# Fitting a minibinder to the helices of serine O-acetyltransferase

An arginine, long and positively charged, stands beside a patch of leucines and alanines on serine O-acetyltransferase from Actinomycetes. This largely helical surface is the target of an 83-residue minibinder. All structures and binding outcomes here are computed, and none has been checked by experiment.

Target sequence: MGIMEKLVYLRGHPLLGRAARELLLVYGVDFPKEVSLGPELQLQHRGMGTVIHPLTKIGRGVTLYHQVTIGRADAHVPWQQSKMVGIEIGDGAVLYPGVKILGGPGVTRVGESAIIAANAVVTCSVPDNEIWGGVPAKKLSDRA

Starting binder: DDDDDDDDDEFSEEERKAFYEVMEKLEALLKKLEENGNEDDDEEDAKDIRLFMDVFSELYKSNHPVVVRILIKVLKEDFKEAR

This is the structural model for those sequences.
């Protein structure tokens, strides 16, 4: 487990958590303590430029590349008017460089072991074990 | 006159003193955890603190004064609240 992953797991530490979050920000990683995070996170390229919405749940063994954005589809609307509930990233999912996960109404879920291709913009839930790509993201294939 | 408050190339004397004070507190905490020995939670906490100390020291040695100033401020506040 690399240094950036260790800092992410420190982000909630009672003594070091604020310092860990500031240090993550120095490396360009915005990973709030509110994010529910499973074990075995893998950050490729130190996760540089990755930004995670606090209402995100991340499962076990998820791989996040650099410049991944998990955020609201409706950020132009005041939060009180948003219908977003949250964003879920299933166990073993892989989010390649530059992926955007844009949460719409309700819960947007990237399924277990799903793969999101580089620079894809996901605007709806992705089923388990599928590979999606493009803008907007569409199914490319099943994961072998 | 010491009006070089926005110079990000060098650490002031006060900042150097503050850095070593924070490192001293982290070292003391690490030694307490290591003296408690074979408890799994203390061993994991010691590894976490050692990791953080290594990163913080490297930022200081590599002359990252803006980042180091932020970390000193945060850690001093949090150390007071941890008592």
């Amino acid at each position: 487990m690399g240094i950036m992953e260790k800092l992410v797991y420190l982000r909630g530490h009672p003594l070091l958590g604020r310092a860990a979050r500031e240090l993550l920000l120095v490396y360009g990683v915005d990973f709030p303590k509110e994010v529910s995070l499973g074990p075995e996170l893998q950050l490729q390229h130190r996760g540089m430029g990755t930004v995670i919405h606090p209402l995100t749940k991340i499962g076990r063994g998820v791989t996040l590349y650099h410049q991944v954005t998990i955020g609201r589809a409706d950020a132009h609307v005041p939060w009180q008017q948003s219908k977003m509930v949250g964003i879920e990233i299933g166990d073993g999912a892989v989010l390649y460089p530059g992926v955007k996960i844009l949460g719409g109404p309700g819960v947007t879920r990237v399924g277990e072991s799903a793969i999101i291709a580089a620079n894809a913009v996901v605007t709806c839930s992705v089923p388990d074990n599928e590979i999606w790509g493009g803008v907007p993201a569409k199914k490319l294939s099943d994961r072998a | 006159d010491d009006d070089d408050d926005d110079d990000d190339d060098e650490f002031s004397e006060e900042e150097r003193k503050a850095f070593y004070e924070v490192m001293e507190k982290l070292e003391a905490l690490l030694k307490k955890l290591e003296e408690n020995g074979n408890e799994d939670d203390d061993e994991e906490d010691a590894k976490d603190i050692r990791l953080f100390m290594d990163v913080f020291s490297e930022l200081y040695k590599s002359n990252h004064p803006v980042v180091v100033r932020i970390l000193i401020k945060v850690l001093k506040e949090d150390f007071k609240e941890a008592r």

Each trial edits the working design, meaning the best one so far, and is compared with it.

## The polar rim

Should E77K be a priority when choosing binders to make? No, predicted binding falls. Glu77, on the binder's helix 3, forms a salt bridge with the target's Arg18. With lysine there, the complex cannot be modelled reliably, probably because two positive charges now face each other.

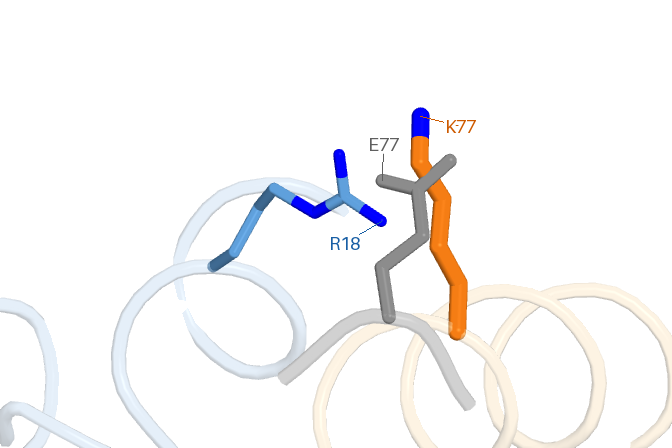
E77K near the target's Arg18, with the old side chain in gray, the new one in orange and the target residue in blue. Only one of the repeated predictions is pictured each time, with dashes for its possible hydrogen bonds; a bond that most other predictions lack is treated as absent in the text.

Will the target be bound less tightly after D45H? Yes, less tightly, according to the prediction. Asp45, on binder helix 2, hydrogen-bonds to the target's His13, and the variant finds no dependable placement. A neutral ring may be a poor substitute for the compact carboxylate.

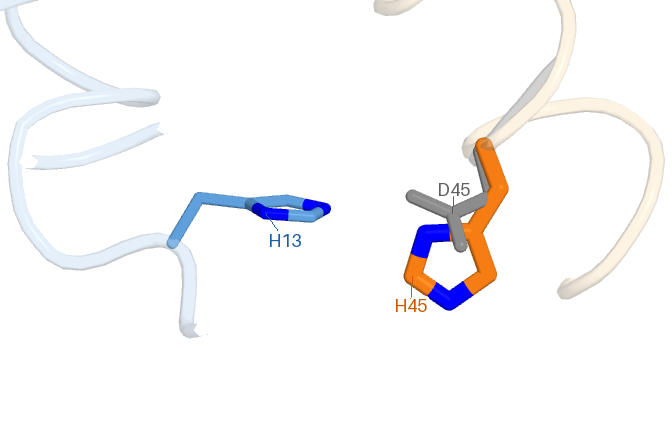
D45H beside the target's His13, with the variant laid onto the earlier pose.

## The middle of helix 2

Would you expect D48N+I49E to help the binder engage the target? No, it should hinder engagement. On helix 2, Asp48 rests against the target's Leu10, while Ile49 just brushes its Leu16. The variant's binding mode is uncertain. A new charge near a leucine could be costly, but the two edits cannot be judged separately.

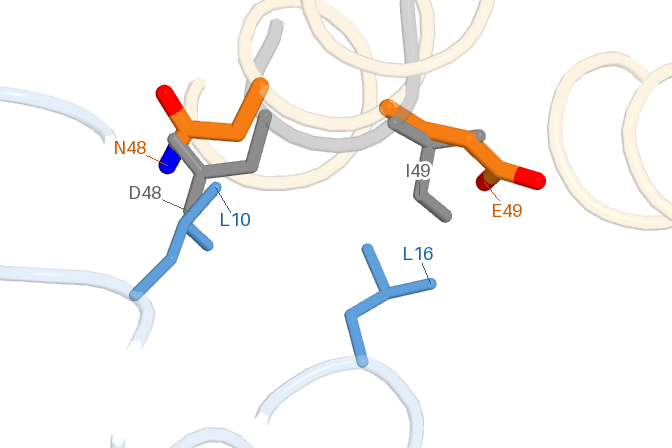
D48N+I49E overlaid on the earlier pose, with the target's Leu10 and Leu16.

If the D48G+L75I variant were made, would it lose grip? Yes, its grip is predicted to loosen. The binder's Asp48 meets the target's Leu10, and Leu75 on helix 3 meets the target's Ala19. No convincing complex emerges after the edits. Glycine and branched isoleucine both favor helices less than the residues they replace, so either could be responsible.

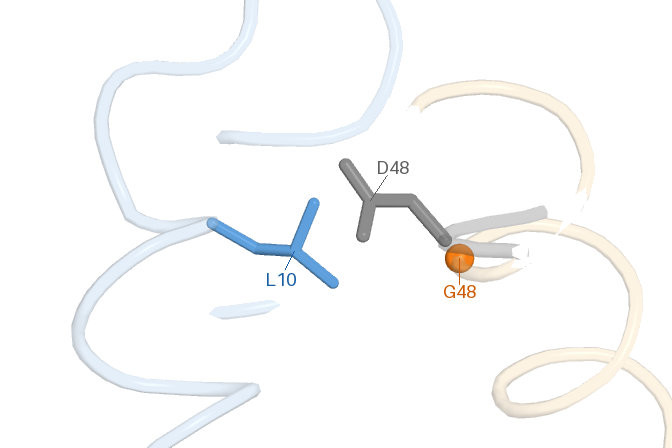
D48G and the target's Leu10, with the variant placed on the earlier pose.

Does F52Y do anything to binding? Yes, it weakens predicted binding. Phe52 on helix 2 lies against the target's Leu16 and Ala19, whereas the tyrosine variant has no trustworthy fit. The added hydroxyl probably lacks room or a hydrogen-bond partner on this nonpolar surface.

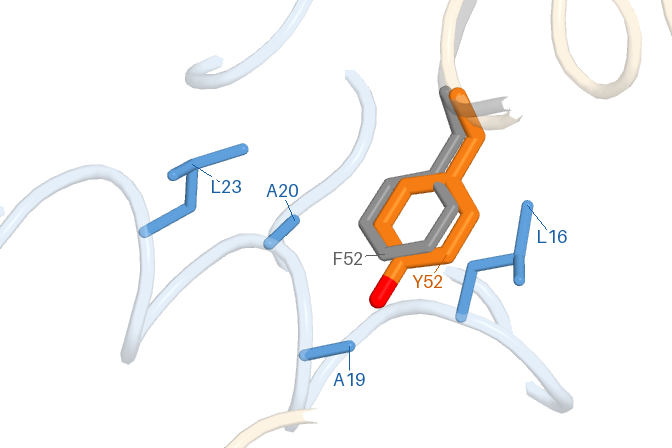
F52Y superimposed on the earlier pose, among the target's Leu16, Ala19, Ala20 and Leu23.

How should F52M rank against the working design? Above it in predicted binding. The binder's Met52 keeps the contact with the target's Leu16 and trades Ala19 for Leu10. Nearby on helix 2, Glu58 gains contact with the target's Ile3. A flexible, nonpolar chain seems to settle between the leucines better than either aromatic ring. F52M joins the working design.

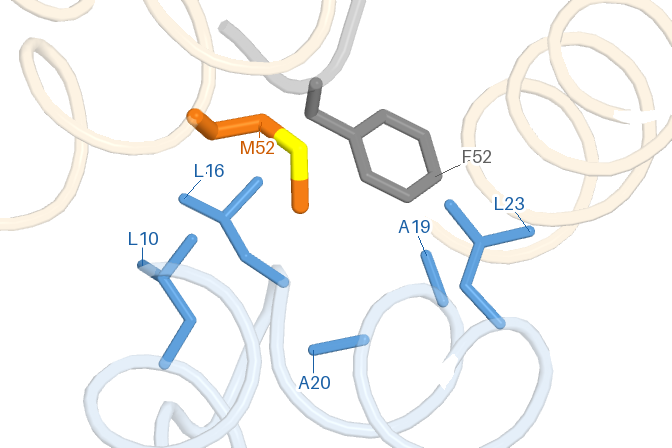
F52M with the target's Leu10, Leu16, Ala19, Ala20 and Leu23.

## Helix 3 and the loop before it

Is E77D worth prioritizing? No, computed binding drops. The binder keeps its negative charge, but the salt bridge from Glu77 to the target's Arg18 dwindles to a glancing contact with Asp77. Aspartate is one carbon shorter, which suggests that this position needs reach as well as charge.

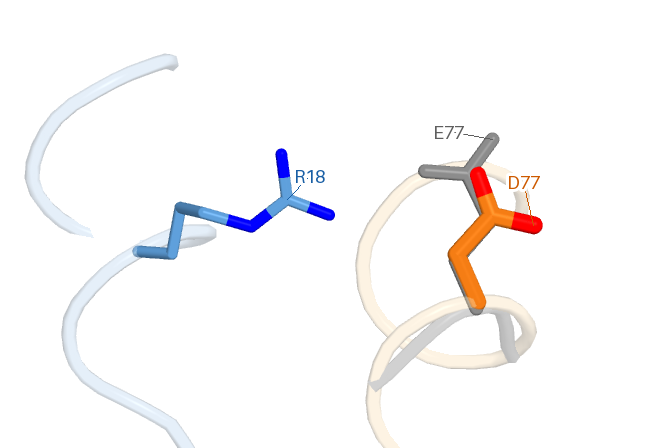
E77D next to the target's Arg18.

Will the target be held less tightly after H64E? No, the prediction is that it is held more tightly. His64, in the binder's loop before helix 3, has no lasting contact with the target. Glu64 hydrogen-bonds to the target's Tyr27 and forms a salt bridge with its Arg46. Both are natural partners for a carboxylate, which likely explains the gain. H64E is carried forward.

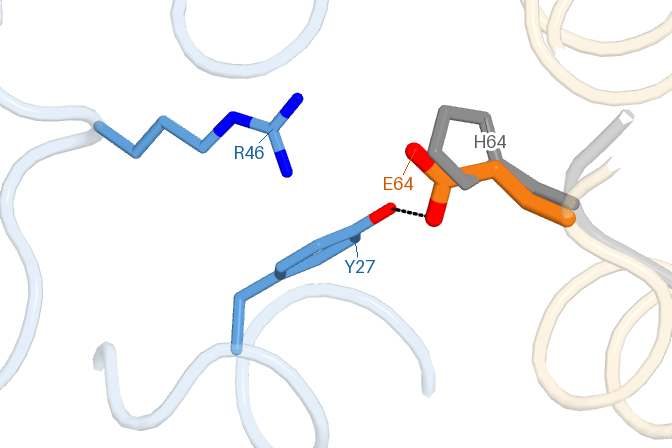
H64E with the target's Tyr27 and Arg46.

Would you expect I70V to help engagement? No, it should hinder engagement badly. Ile70 on helix 3 leans on the target's Val26. The smaller Val70 instead meets the target's Ala19 and Leu23, while the binder's Leu71 loses its own contact with Ala19. Removing a single methyl group appears to shift how the helix sits.

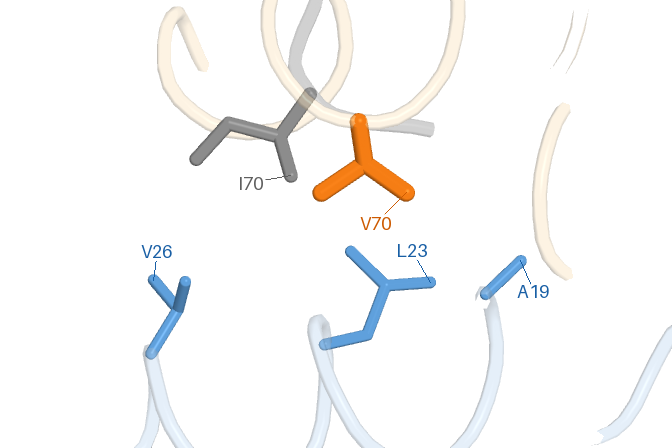
I70V with the target's Ala19, Leu23 and Val26.

Would an E64R+L75F variant lose its grip? Yes, the modelled grip loosens sharply. The binder's Glu64 pairs with the target's Tyr27 and Arg46, and Leu75 covers the target's Ala19. With both replaced, no credible arrangement is found. Arginine could repel Arg46 and phenylalanine could crowd Ala19, but their effects are not separated here.

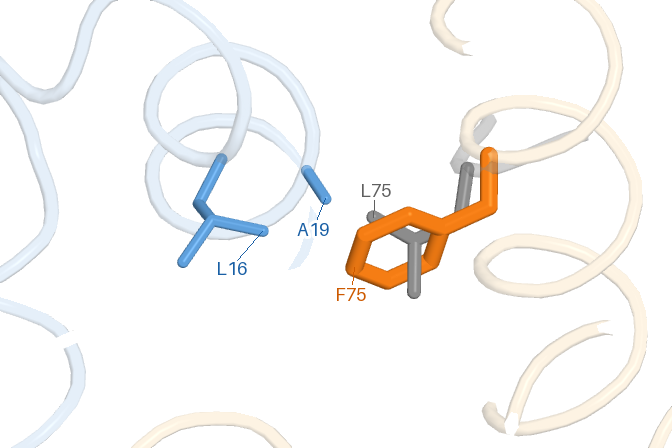
L75F near the target's Leu16 and Ala19.

## Helix 2 and its neighboring loops

Does E58Q+E64D affect binding at all? Yes, it greatly weakens predicted binding. On helix 2, Gln58 keeps the contact that Glu58 makes with the target's Ile3 but loses the salt bridge to its Lys6. In the binder's loop, Asp64 only grazes the target's Tyr27 and no longer pairs with Arg46.

Elsewhere in the binder, Asp54 picks up a bridge to Lys6 and Leu71 comes off the target's Ala19. Lost charge at 58 and lost reach at 64 may both contribute.

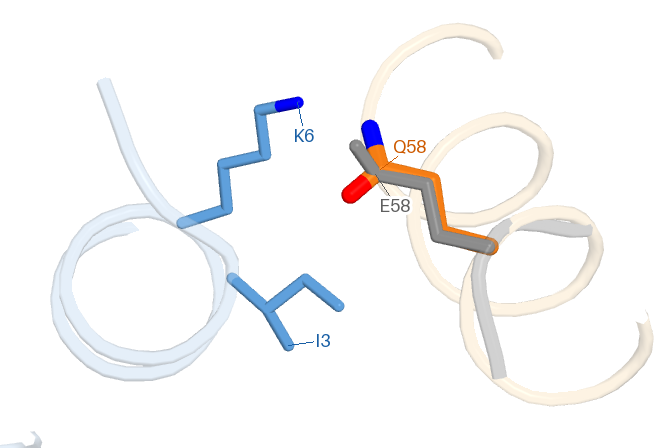
E58Q with the target's Ile3 and Lys6.

Where does D6E+D45T rank against the working design? Far below it in predicted binding. Asp6, in the binder's acidic tail, has no stable target contact, and Asp45 on helix 2 now only skims the target's His13. The variant cannot be placed with confidence. Such faint contacts do not explain so large a drop.

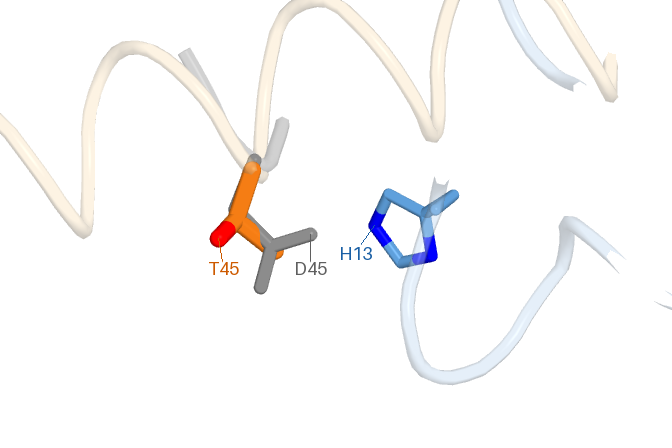
D45T by the target's His13.

Should E58T go to the front of the queue? No, predicted binding falls steeply. The binder's Glu58 touches the target's Ile3 and forms a salt bridge with its Lys6. Thr58 holds neither, probably because it is short and uncharged. The binder's Val55 gains contact with Ile3, which evidently does not compensate.

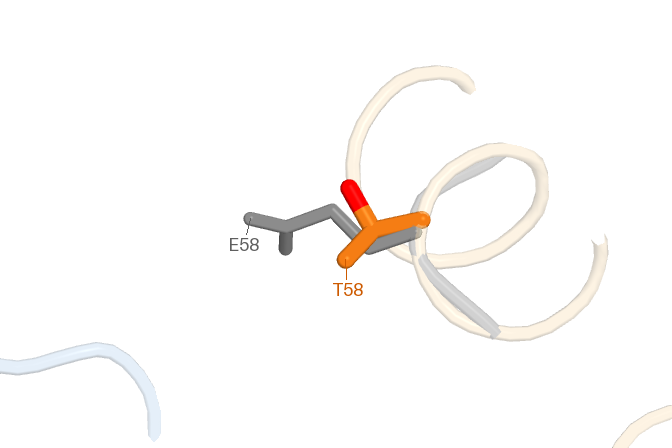
E58T, with the old binder laid onto the new pose and no target residue close enough to draw.

Will binding be less tight after D48A+L51M? No, it is computed to be tighter. On helix 2, Asp48 touches the target's Leu10 and His13, while Ala48 keeps only His13. Met51 retains Leu51's contacts with the target's Lys6 and Leu10 and extends to its Tyr9.

The binder also gains a salt bridge from Asp54 to the target's Lys6 and a contact from Val55 to its Ile3. Removing a charge beside leucine may help, as may methionine's reach, though neither is tested alone. Both edits enter the working design.

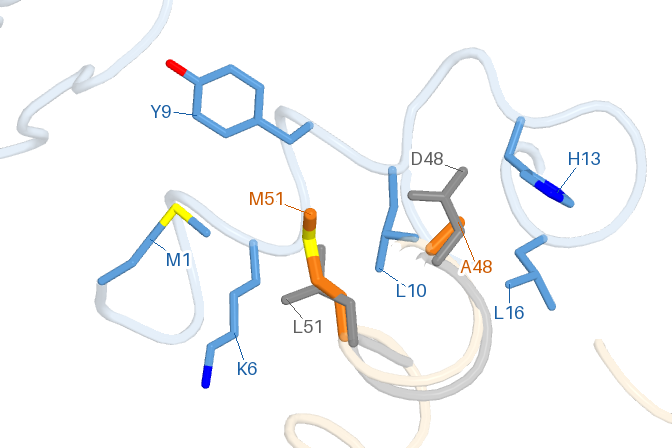
D48A+L51M with the target's Met1, Lys6, Tyr9, Leu10, His13 and Leu16.

Would you expect V55A to help the binder engage? No, it should be a major hindrance. Val55 on helix 2 nestles among the target's Ile3, Lys6 and Leu7, and alanine keeps none of these contacts. The binder's Asp54 also loses its bridge to Lys6, although Glu64 regains a hydrogen bond to the target's Tyr27. Alanine probably leaves a gap that valine fills.

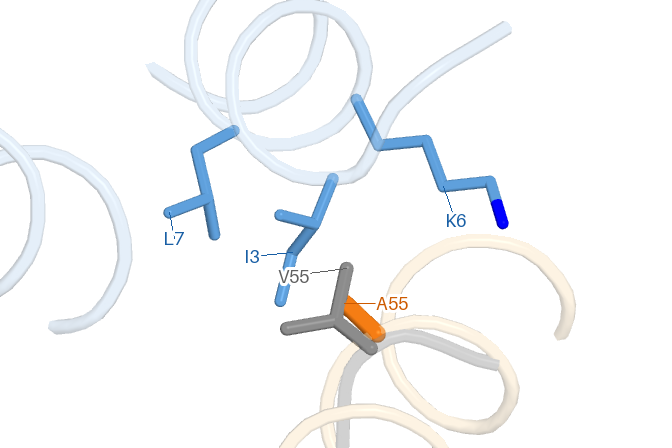
V55A with the target's Ile3, Lys6 and Leu7.

## The two ends of helix 3

If V67P+F79L were made, would it lose grip? No, its grip is expected to tighten. The binder's Pro67 meets the target's Leu23 and Tyr27, as Val67 does, and Leu79 takes over Phe79's contact with the target's Leu15. Proline is often tolerated near the start of a helix, but the unchanged partners do not explain the gain or show which edit supplies it. Both are kept.

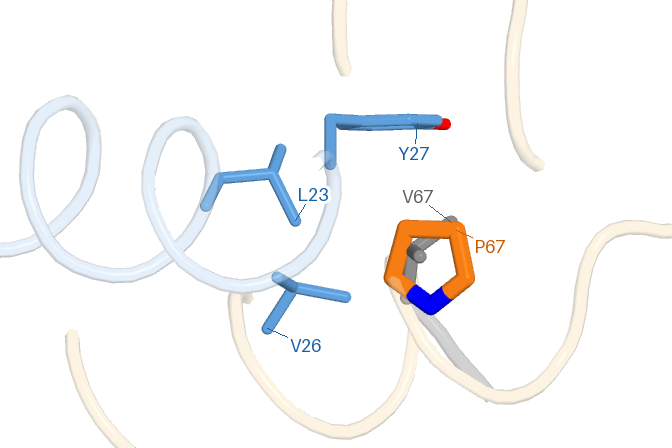
V67P with the target's Leu23, Val26 and Tyr27.

## What this target wants

The best design overall carries D48A+L51M+F52M+H64E+V67P+F79L, and its predicted binding is far better than that of the starting binder.

Final binder: DDDDDDDDDEFSEEERKAFYEVMEKLEALLKKLEENGNEDDDEEDAKAIRMMMDVFSELYKSNEPVPVRILIKVLKEDLKEAR

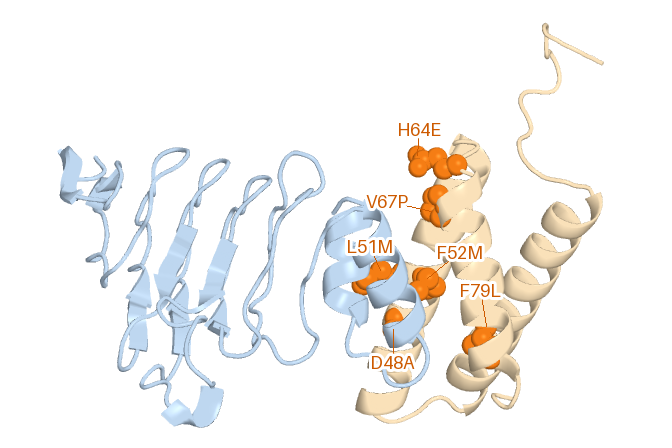
The final complex, with the target in pale blue, the binder in pale orange and side chains that differ from the start as orange spheres.

The predictions favor a nonpolar core built from two binder helices. On helix 2, Met51 and Met52 flank the target's Leu10, Val55 fills the space by its Ile3 and Leu7, and a small Ala48 accompanies them. On helix 3, Pro67, Ile70, Leu71, Val74, Leu75 and Leu79 cover the target from Tyr27 back to Leu15. Avoid shrinking binder positions 55 and 70, and prefer flexible methionine to an aromatic ring at 52.

Around that core, the predictions favor acidic side chains long enough to reach their partners. The binder's Glu77 and Asp78 pair with the target's Arg18, Asp54 with its Lys6, and Asp45 with its His13. Glu58 and Glu64 are also worth keeping: in the final model they meet the target's Ile3 and Tyr27 respectively, although their earlier salt bridges are absent. Avoid a positive charge or a shorter acid opposite Arg18, histidine at binder position 45, and threonine at 58.